Mutating a nanobody against a GNAT family N-acetyltransferase

The target is a GNAT family N-acetyltransferase from Gammaproteobacteria: MVVLREMRQEEYPAYCQYFVDDYSQEIAKNYGHSLDVSIELAKKDLHRCFPNGLEGNEHSLLCIDAEINGELKLVGYLWHSINVSDKSTFIYDFFVSSEYRGFGFGTQSISVLEAQLQTIGISQIKLRVAYHNERALKLYRDVGFEITGFNMSKKISG

The starting nanobody, numbered sequentially along the chain: QVQLVESGGGSAQPGGSLRLSCAVSGSLDDLDYVGWFRQAPGKQRELVARISAADGTLNYADSVKGRFTISRDNGWNTVYLQSNSLKPEDSAVYYCNVRFYLYIGGSNVDYWGQGTQVTVSS

Here is the predicted structure of the unmutated complex.
Amino acid sequence: MVVLREMRQEEYPAYCQYFVDDYSQEIAKNYGHSLDVSIELAKKDLHRCFPNGLEGNEHSLLCIDAEINGELKLVGYLWHSINVSDKSTFIYDFFVSSEYRGFGFGTQSISVLEAQLQTIGISQIKLRVAYHNERALKLYRDVGFEITGFNMSKKISG
Amino acid sequence: QVQLVESGGGSAQPGGSLRLSCAVSGSLDDLDYVGWFRQAPGKQRELVARISAADGTLNYADSVKGRFTISRDNGWNTVYLQSNSLKPEDSAVYYCNVRFYLYIGGSNVDYWGQGTQVTVSS
């Protein structure tokens, strides 16, 4: 069984380090920037979304706890932000540690999030997934996400 | 940290004018839009006007076209809304908005002021 709980202050520095490391790789792969530039871009995004850390912002930064051998263990993270005006939320980051993959925790996390969102009148979950992230794409399709389009680019030779 | 402070709200007669100002402080890296939104009691917040930081393109709600003008200073540190030919239907809390590009998810983040009340007598 999976529980989505608010991240604790003492957990936030480790999340930030994980996020910058993980997302900078995605930026470099998707946009062709050097790793150093990609790291700075990931840090800038994080600061824009959490200018005062976990205090006083509208983003929900959740920890995923799973019951393993009778104990709840931290297995991942889920970051989203609700738009009340259109009754939707957007998932910015969704991660389950590799040692805890294959146990259905990703599917369960989405199910728990849906239940939480329903209680407050939110009816749509949105996200973006990189086309080469086959595992995440499969998960999202299996739990009912539908593709709404593709973002494409072409370099122009000089 | 980005901060937005609105001013210039108040009461007006039908056909009157008000000039709203928004002071914007903090880093403006990756600015996408600046704009004004409004919210009347019992209604959703709606776009009034915005300016693209990329190319200066202006967008106005149909209900204010020809009556309202959005502008900004050269540094994007002040955003204005000149509101002419005011109608009772224009009564609302007006919010200054700035939007920044994010790389994560190909998305944006919005910052909002606390709002300034505009009241047009009926």

All structures and changes in binding described here are computed predictions, and none has been measured.

Under L102N, the interface is predicted to become far weaker. The binder's Leu102, in CDR3, rests against target Asp45, Arg48 and Cys49, and with asparagine there the nanobody has no reliable placement. The two side chains are similar in size, so the likely trouble is polarity: an amide is costly to bury unless it finds hydrogen-bond partners. The starting sequence remains the working design.

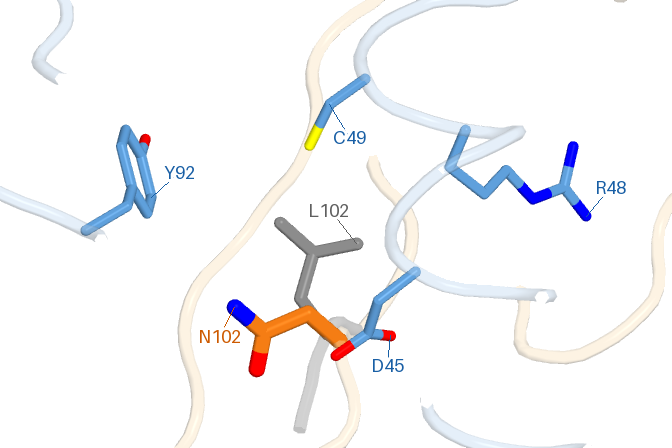
L102N overlaid on the earlier pose beside target Asp45, Arg48 and Cys49, with the old side chain gray, the new one orange and target residues blue. Throughout, dashed lines are the polar contacts of just the one model drawn; some don't hold up in repeat predictions, and the text doesn't count them.

Against the working design, D30Q+Y111I is predicted to make a poorer binder. In CDR1, Asp30 forms a salt bridge with target Lys44, whereas neutral Gln30 only grazes the surface. In CDR3, Tyr111 hydrogen-bonds to the backbone of target Arg48, which an isoleucine side chain cannot do. The binder's Leu102 also comes away from target Arg48 and Cys49. Either mutation could be responsible, and the pair is dropped.

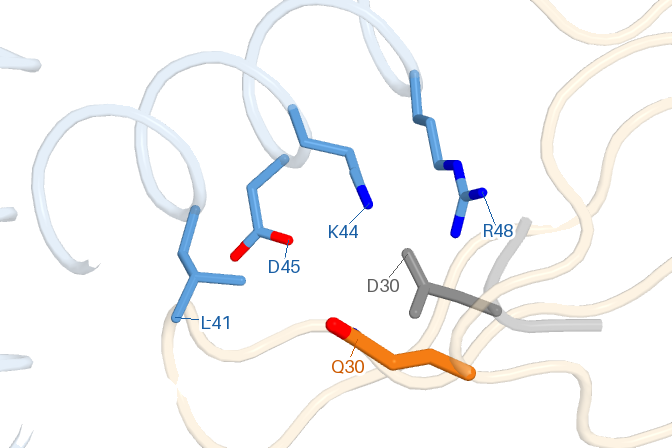
D30Q with target Leu41, Lys44, Asp45 and Arg48.

What F100Q+Y103E does to predicted binding is weaken it sharply. In the working design's CDR3, Phe100 lies against target Arg48 and Tyr103 against target Ile27, Tyr31 and Leu41. With both rings replaced by polar side chains, no convincing complex emerges. Lost packing is a plausible cause, as is a new negative charge near target Asp45, but this design cannot separate the two.

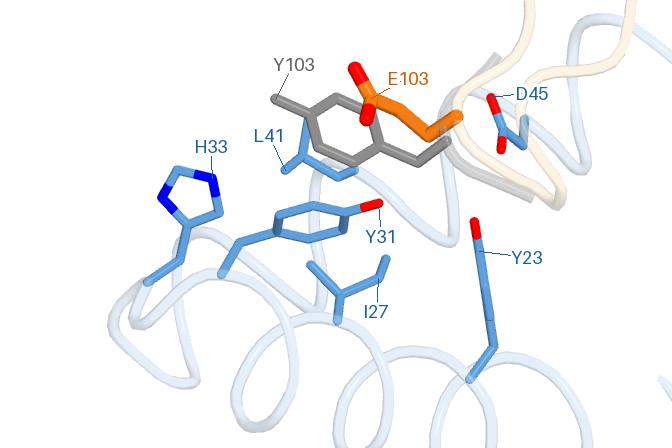
Y103E among target Tyr23, Ile27, Tyr31, Leu41 and Asp45.

The binder with D30Q+Y103T is expected to outbind the working design. Thr103 gives up tyrosine's contacts with target Tyr23 and Tyr31, but keeps the packing on Ile27 and Leu41 and the backbone hydrogen bond to Asp45, and adds a side-chain bond to that aspartate. Threonine seems to suit this mixed site, offering a methyl to the greasy residues and a hydroxyl to the carboxylate. Next door, the binder's Ile104 trades target Phe19 for Glu26 and Ile27. Gln30 loses the salt bridge to target Lys44, and since neither mutation is tested alone, the credit stays with the pair. Both enter the working design.

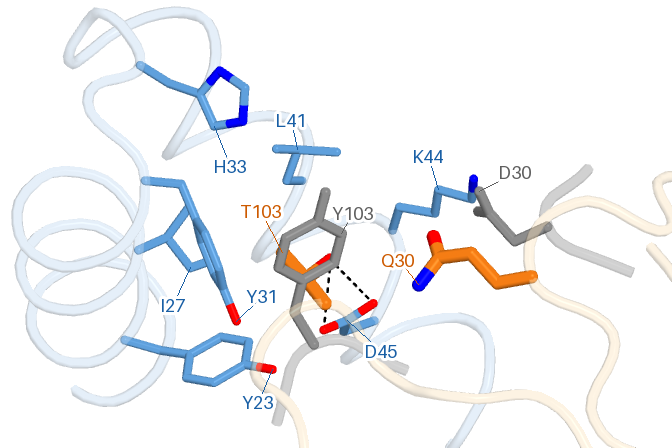
D30Q+Y103T with target Ile27, Tyr31, Leu41, Lys44 and Asp45.

With S107V, predicted binding goes down steeply. Ser107 in CDR3 touches target Phe90, and so does valine, but the nanobody shifts. The binder's Leu102 leaves target Tyr92 and its Thr103 leaves target Leu41, while other contacts form. Valine branches close to the backbone and may sit awkwardly in this loop, though the contacts alone do not explain so large a drop. The mutation is not kept.

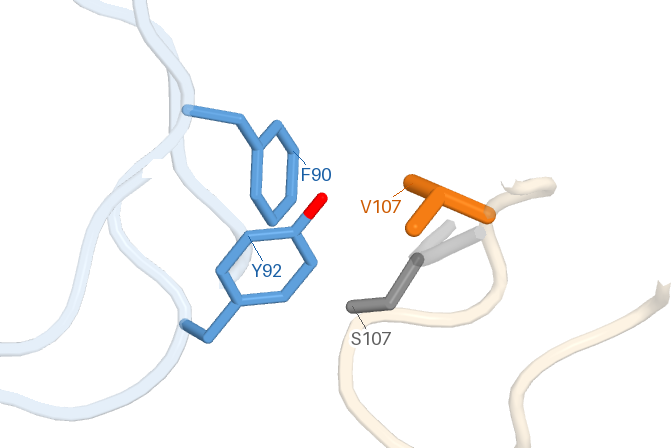
S107V beside target Phe90 and Tyr92.

Under S107Y, the modelled interface becomes stronger. Where serine reaches only target Phe90, tyrosine lies against Phe90, Tyr92 and Arg128. A flat ring is a good partner for other aromatics and for arginine's guanidinium group. That apparently outweighs losses elsewhere: the binder's Leu102 parts from target Cys49 and Tyr92, and its Gly105 loses a backbone hydrogen bond to target Arg128. This gain belongs to a single mutation, and the working design becomes D30Q+Y103T+S107Y.

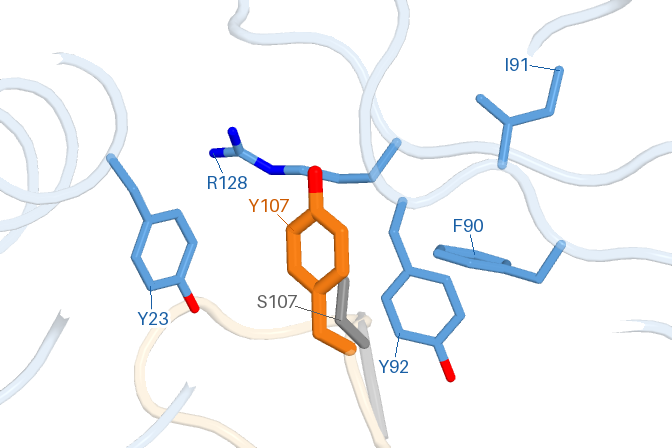
S107Y with target Tyr23, Phe90, Tyr92 and Arg128.

Compared with that working design, Q30H+G106S is predicted to leave the nanobody a poorer binder. Gln30 only brushes target Lys44, and histidine finds no lasting contact. Ser106 in CDR3 does more than the glycine it replaces, touching target Arg128 and hydrogen-bonding to target Asn151. However, its neighbor Gly105 loses a backbone bond to target Tyr31, and the binder's Tyr107 comes off target Tyr92. The new contacts may come at the expense of better ones, although His30 could also contribute. Neither mutation stays.

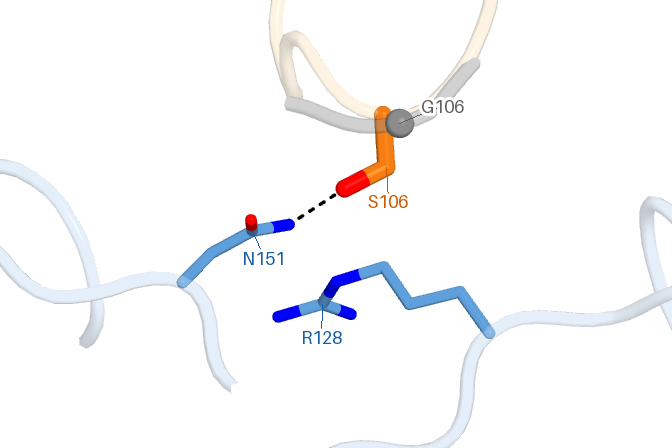
G106S next to target Arg128 and Asn151.

The computed effect of D29K+F100Q is to weaken binding greatly. Asp29 in CDR1 makes a salt bridge with target Lys44 and a backbone hydrogen bond to target Arg48, the residue that the binder's Phe100 leans on. The mutant settles into no trustworthy pose. Lysine would bring a positive charge to an already positive patch, and glutamine removes the ring from the arginine, so both are reasonable suspects.

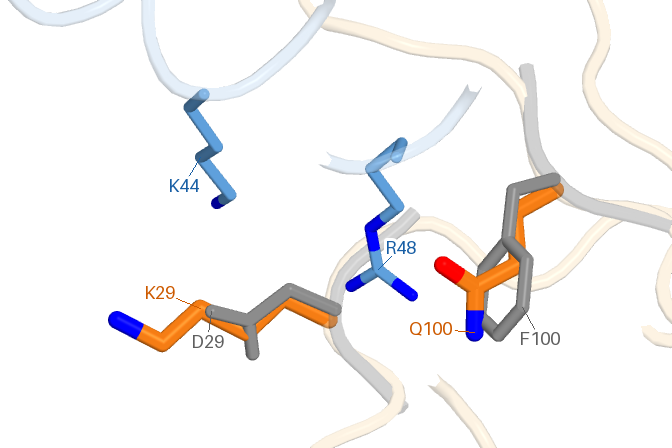
D29K+F100Q overlaid on the earlier pose, with target Lys44 and Arg48.

The binder with T103M+G106Y is predicted to underperform the working design by a wide margin. Methionine cannot reproduce Thr103's side-chain hydrogen bond to target Asp45. Tyrosine puts a large ring where the binder's Gly106 just skims target Phe90 and Asn151, and it also restricts the backbone. Either might disrupt the loop, but the mutant's position is too uncertain to read new contacts from.

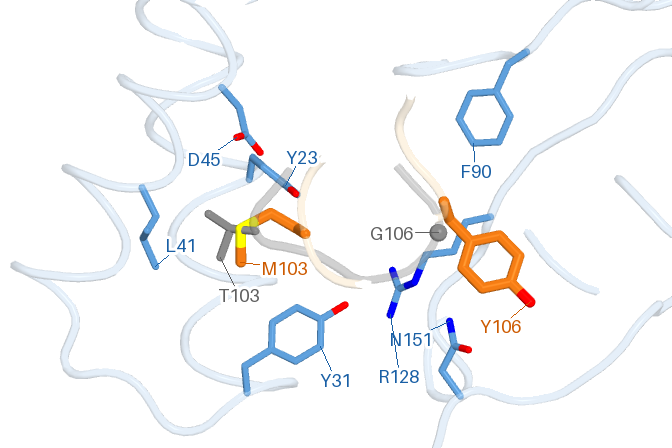
T103M+G106Y with target Leu41, Asp45, Phe90, Arg128 and Asn151.

With T103W+Y107D, expected binding falls a long way. Tryptophan replaces the small hydroxyl-bearing side chain that bonds to target Asp45, while aspartate removes the ring lying on target Phe90, Tyr92 and Arg128. Asp107 could in principle pair with that arginine, but no credible bound arrangement appears. A short, charged group is probably a poor substitute on a largely aromatic surface, though its share of the loss is unknown.

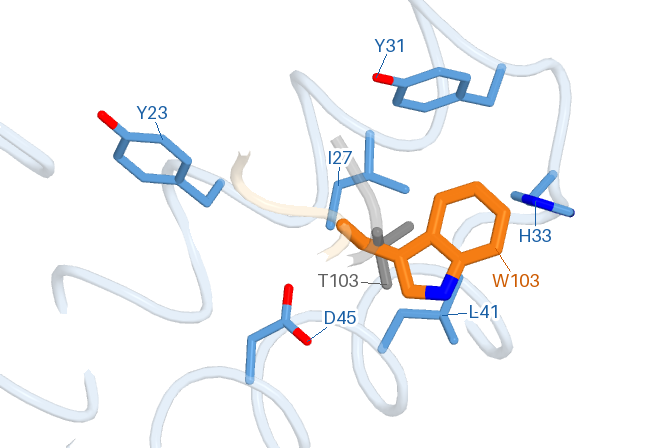
T103W among target Tyr23, Ile27, Tyr31, Leu41 and Asp45.

Under F100N+G105S, the interface is predicted to become much weaker. The binder loses the Phe100 ring that covers target Arg48, along with the glycine at 105 whose backbone bonds to target Tyr31, and it no longer docks in a well-defined way. Glycine allows close approaches and backbone angles that other residues resist, so even serine may be too much here. The change at 100 could equally explain the result.

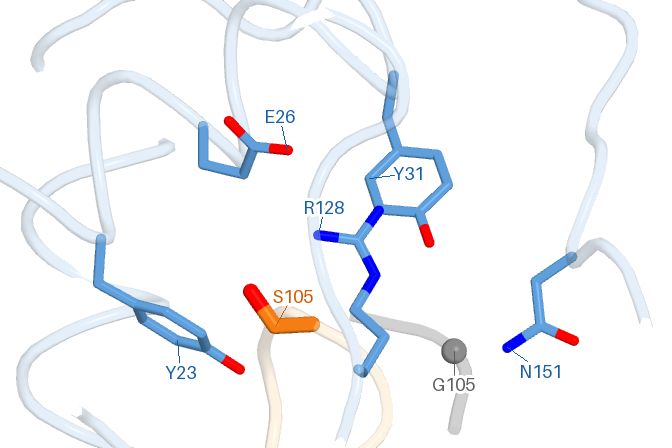
G105S overlaid on the earlier pose, near target Tyr23, Tyr31, Arg128 and Asn151.

Against the working design, I104F+V109A is predicted to give a far poorer binder. In CDR3, Ile104 nestles among target Tyr23, Glu26, Ile27 and Arg128. Phenylalanine keeps Tyr23, including the backbone hydrogen bond, and Arg128, but loses Glu26 and Ile27. The binder's Val109 touches target Cys49, whereas Ala109 touches target Arg48, and the whole nanobody sits differently. Enlarging one hydrophobic residue while shrinking another may spoil the loop's shape match.

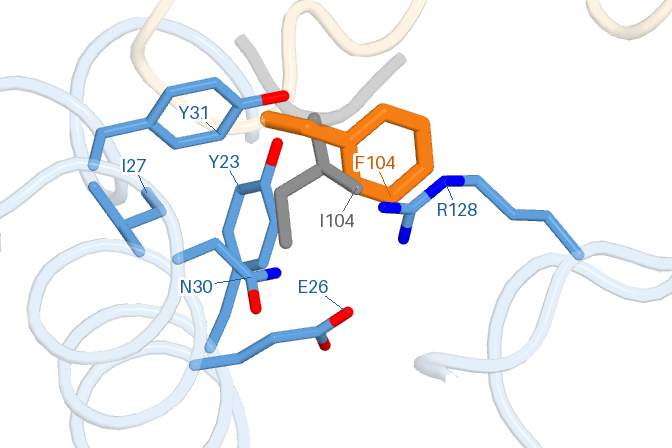
I104F with target Tyr23, Glu26, Ile27 and Arg128.

What F100W does to modelled binding is weaken it. Tryptophan lies on target Arg48 as phenylalanine does, but the contacts around that arginine change: the binder's Asp29 gains a salt bridge to it, and the binder's Ser27 loses a backbone hydrogen bond. The larger ring may disturb how CDR1 holds the arginine. The loss is milder than in the designs with glutamine or asparagine at 100, which fits a preference for an aromatic, although each of those carries a second mutation. Phe100 stays.

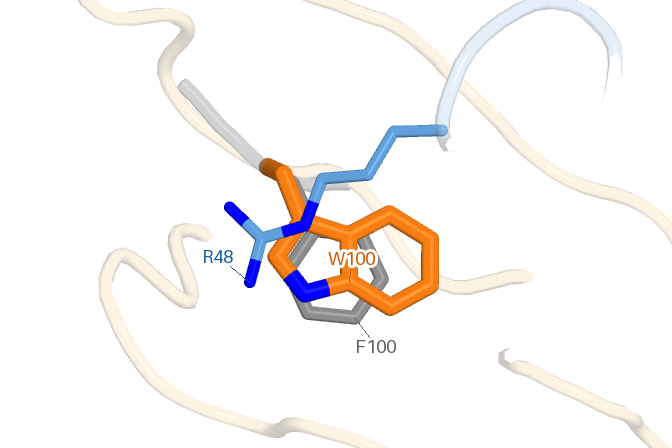
F100W beside target Arg48.

The binder with D29Y+G105A is expected to fall far short of the working design. Tyrosine at 29 removes the charge that pairs with target Lys44, and alanine at 105 adds a methyl where the loop backbone bonds to target Tyr31. No dependable pose results. A lost salt bridge, a crowded loop or both could account for this.

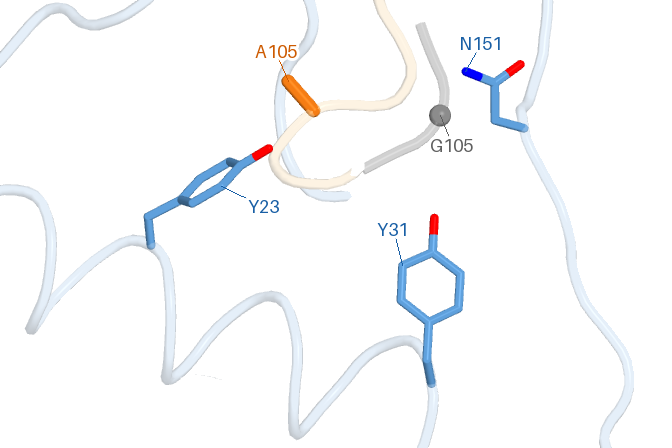
G105A overlaid on the earlier pose, with target Tyr23, Tyr31 and Asn151.

With T103R+Y111H, computed binding drops heavily. Arginine could in theory pair with target Asp45, but it is long and charged where Thr103 fits against target Ile27 and Leu41. Histidine is shorter than the binder's Tyr111 and may not reach the backbone of target Arg48. These remain guesses, because the mutant cannot be placed on the target with any assurance.

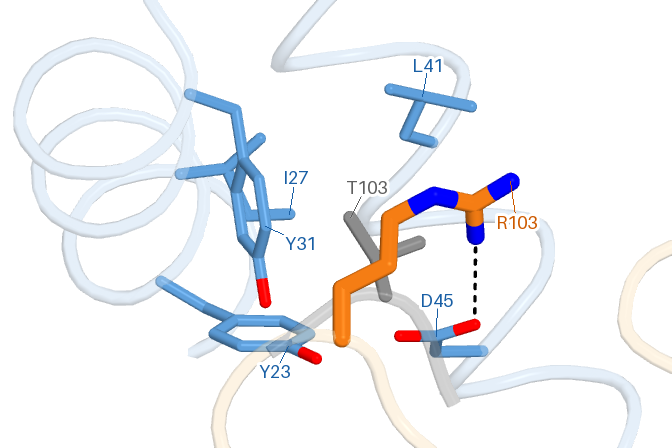
T103R among target Tyr23, Ile27, Tyr31, Leu41 and Asp45.

Under S27A+G105A, the predicted interface becomes far weaker. Ser27 in CDR1 hydrogen-bonds to target Arg48 through both backbone and side chain, and alanine lacks the hydroxyl. The binder's Gly105, bonded to target Tyr31, again gains a methyl. Like the other designs that replace this glycine, this one has no clear binding mode, which casts suspicion on position 105 without isolating it.

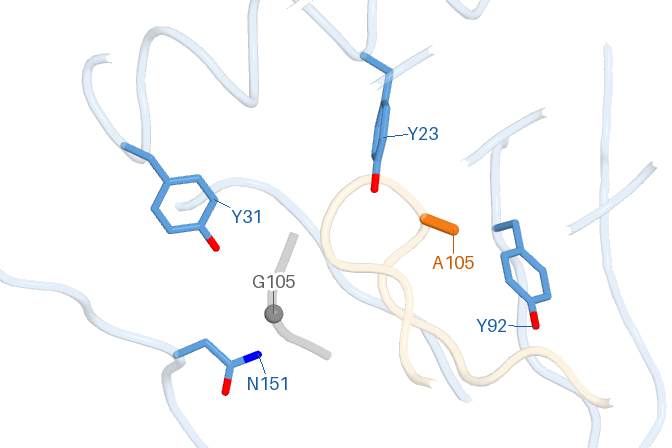
G105A overlaid on the earlier pose, near target Tyr23, Tyr31, Tyr92 and Asn151.

Relative to the working design, I104F+Y111F is predicted to leave a much poorer binder. Phe104 keeps target Tyr23 and Arg128 and reaches target Asn30, Tyr31 and Ala130, but again gives up Glu26 and Ile27. Phe111 still rests on target Arg48 but has no hydroxyl to bond to its backbone. The binder's Leu102 and Gly105 gain contacts too, so touching more of the target is no guarantee of improvement. Isoleucine's particular fit or tyrosine's hydrogen bond may matter more.

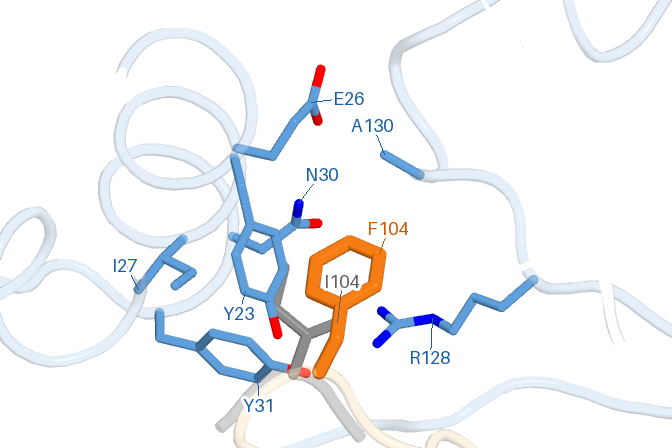
I104F with target Tyr23, Glu26, Ile27, Asn30, Tyr31, Arg128 and Ala130.

The predicted effect of T103I is to weaken binding severely. Isoleucine branches like threonine but has an ethyl group in place of the hydroxyl, and this change alone leaves the nanobody without a reliable pose. The likely reason is that the hydrogen bond to target Asp45 is lost and hydrocarbon is pushed toward the carboxylate. The starting Tyr103 docks without that side-chain bond and is larger still, so shape probably matters as well. Thr103 stays.

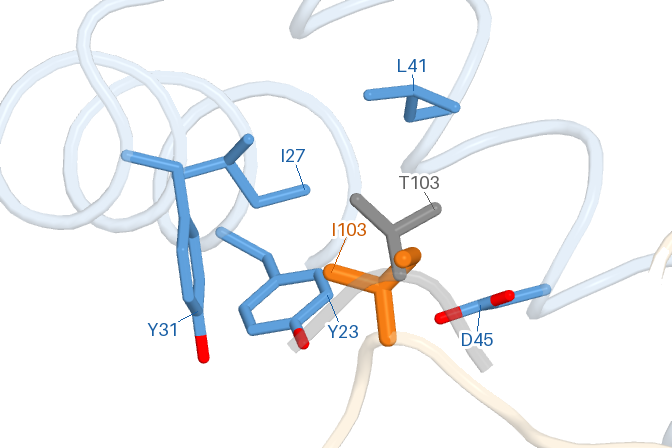
T103I among target Tyr23, Ile27, Tyr31, Leu41 and Asp45.

The best design overall is D30Q+Y103T+S107Y, which is predicted to bind far better than the start, with moderate confidence in the modelled interface.

Its sequence is: QVQLVESGGGSAQPGGSLRLSCAVSGSLDQLDYVGWFRQAPGKQRELVARISAADGTLNYADSVKGRFTISRDNGWNTVYLQSNSLKPEDSAVYYCNVRFYLTIGGYNVDYWGQGTQVTVSS

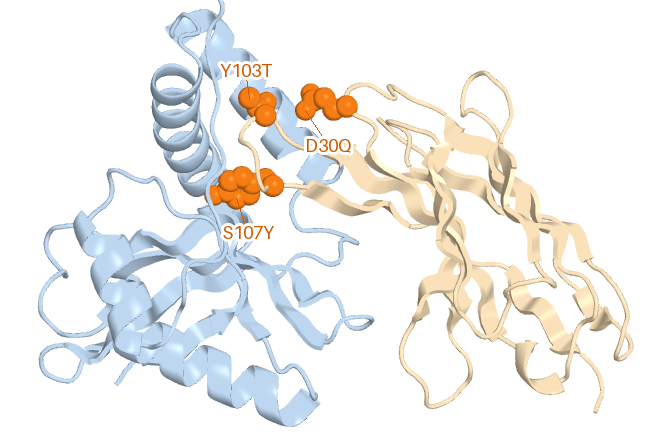
The final complex, with the target pale blue, the binder pale orange and the side chains of D30Q+Y103T+S107Y as orange spheres.

The predictions favor a binder whose CDR3 carries most of the interface. At binder position 107 they favor tyrosine, spread across target Phe90, Tyr92 and Arg128, over serine and especially valine. At 103 they favor threonine, which both packs against target Ile27 and Leu41 and bonds to Asp45. Leucine does far better than asparagine at 102, and phenylalanine better than tryptophan at 100, against target Arg48.

On the weaker evidence of paired mutations, they also favor keeping the binder's aliphatic Ile104 and Val109, its flexible Gly105 and Gly106, and the polar groups of Ser27, Asp29 and Tyr111 around target Lys44 and Arg48. Position 30 of the binder can do without its salt bridge. Framework Arg45 and Trp112 contact target Glu58, but neither is tested. The changes to avoid appear to be polar replacements for the packing residues at 100, 102 and 107, added bulk at 104 through 106, and removal of the groups that bond to target Asp45 and Arg48.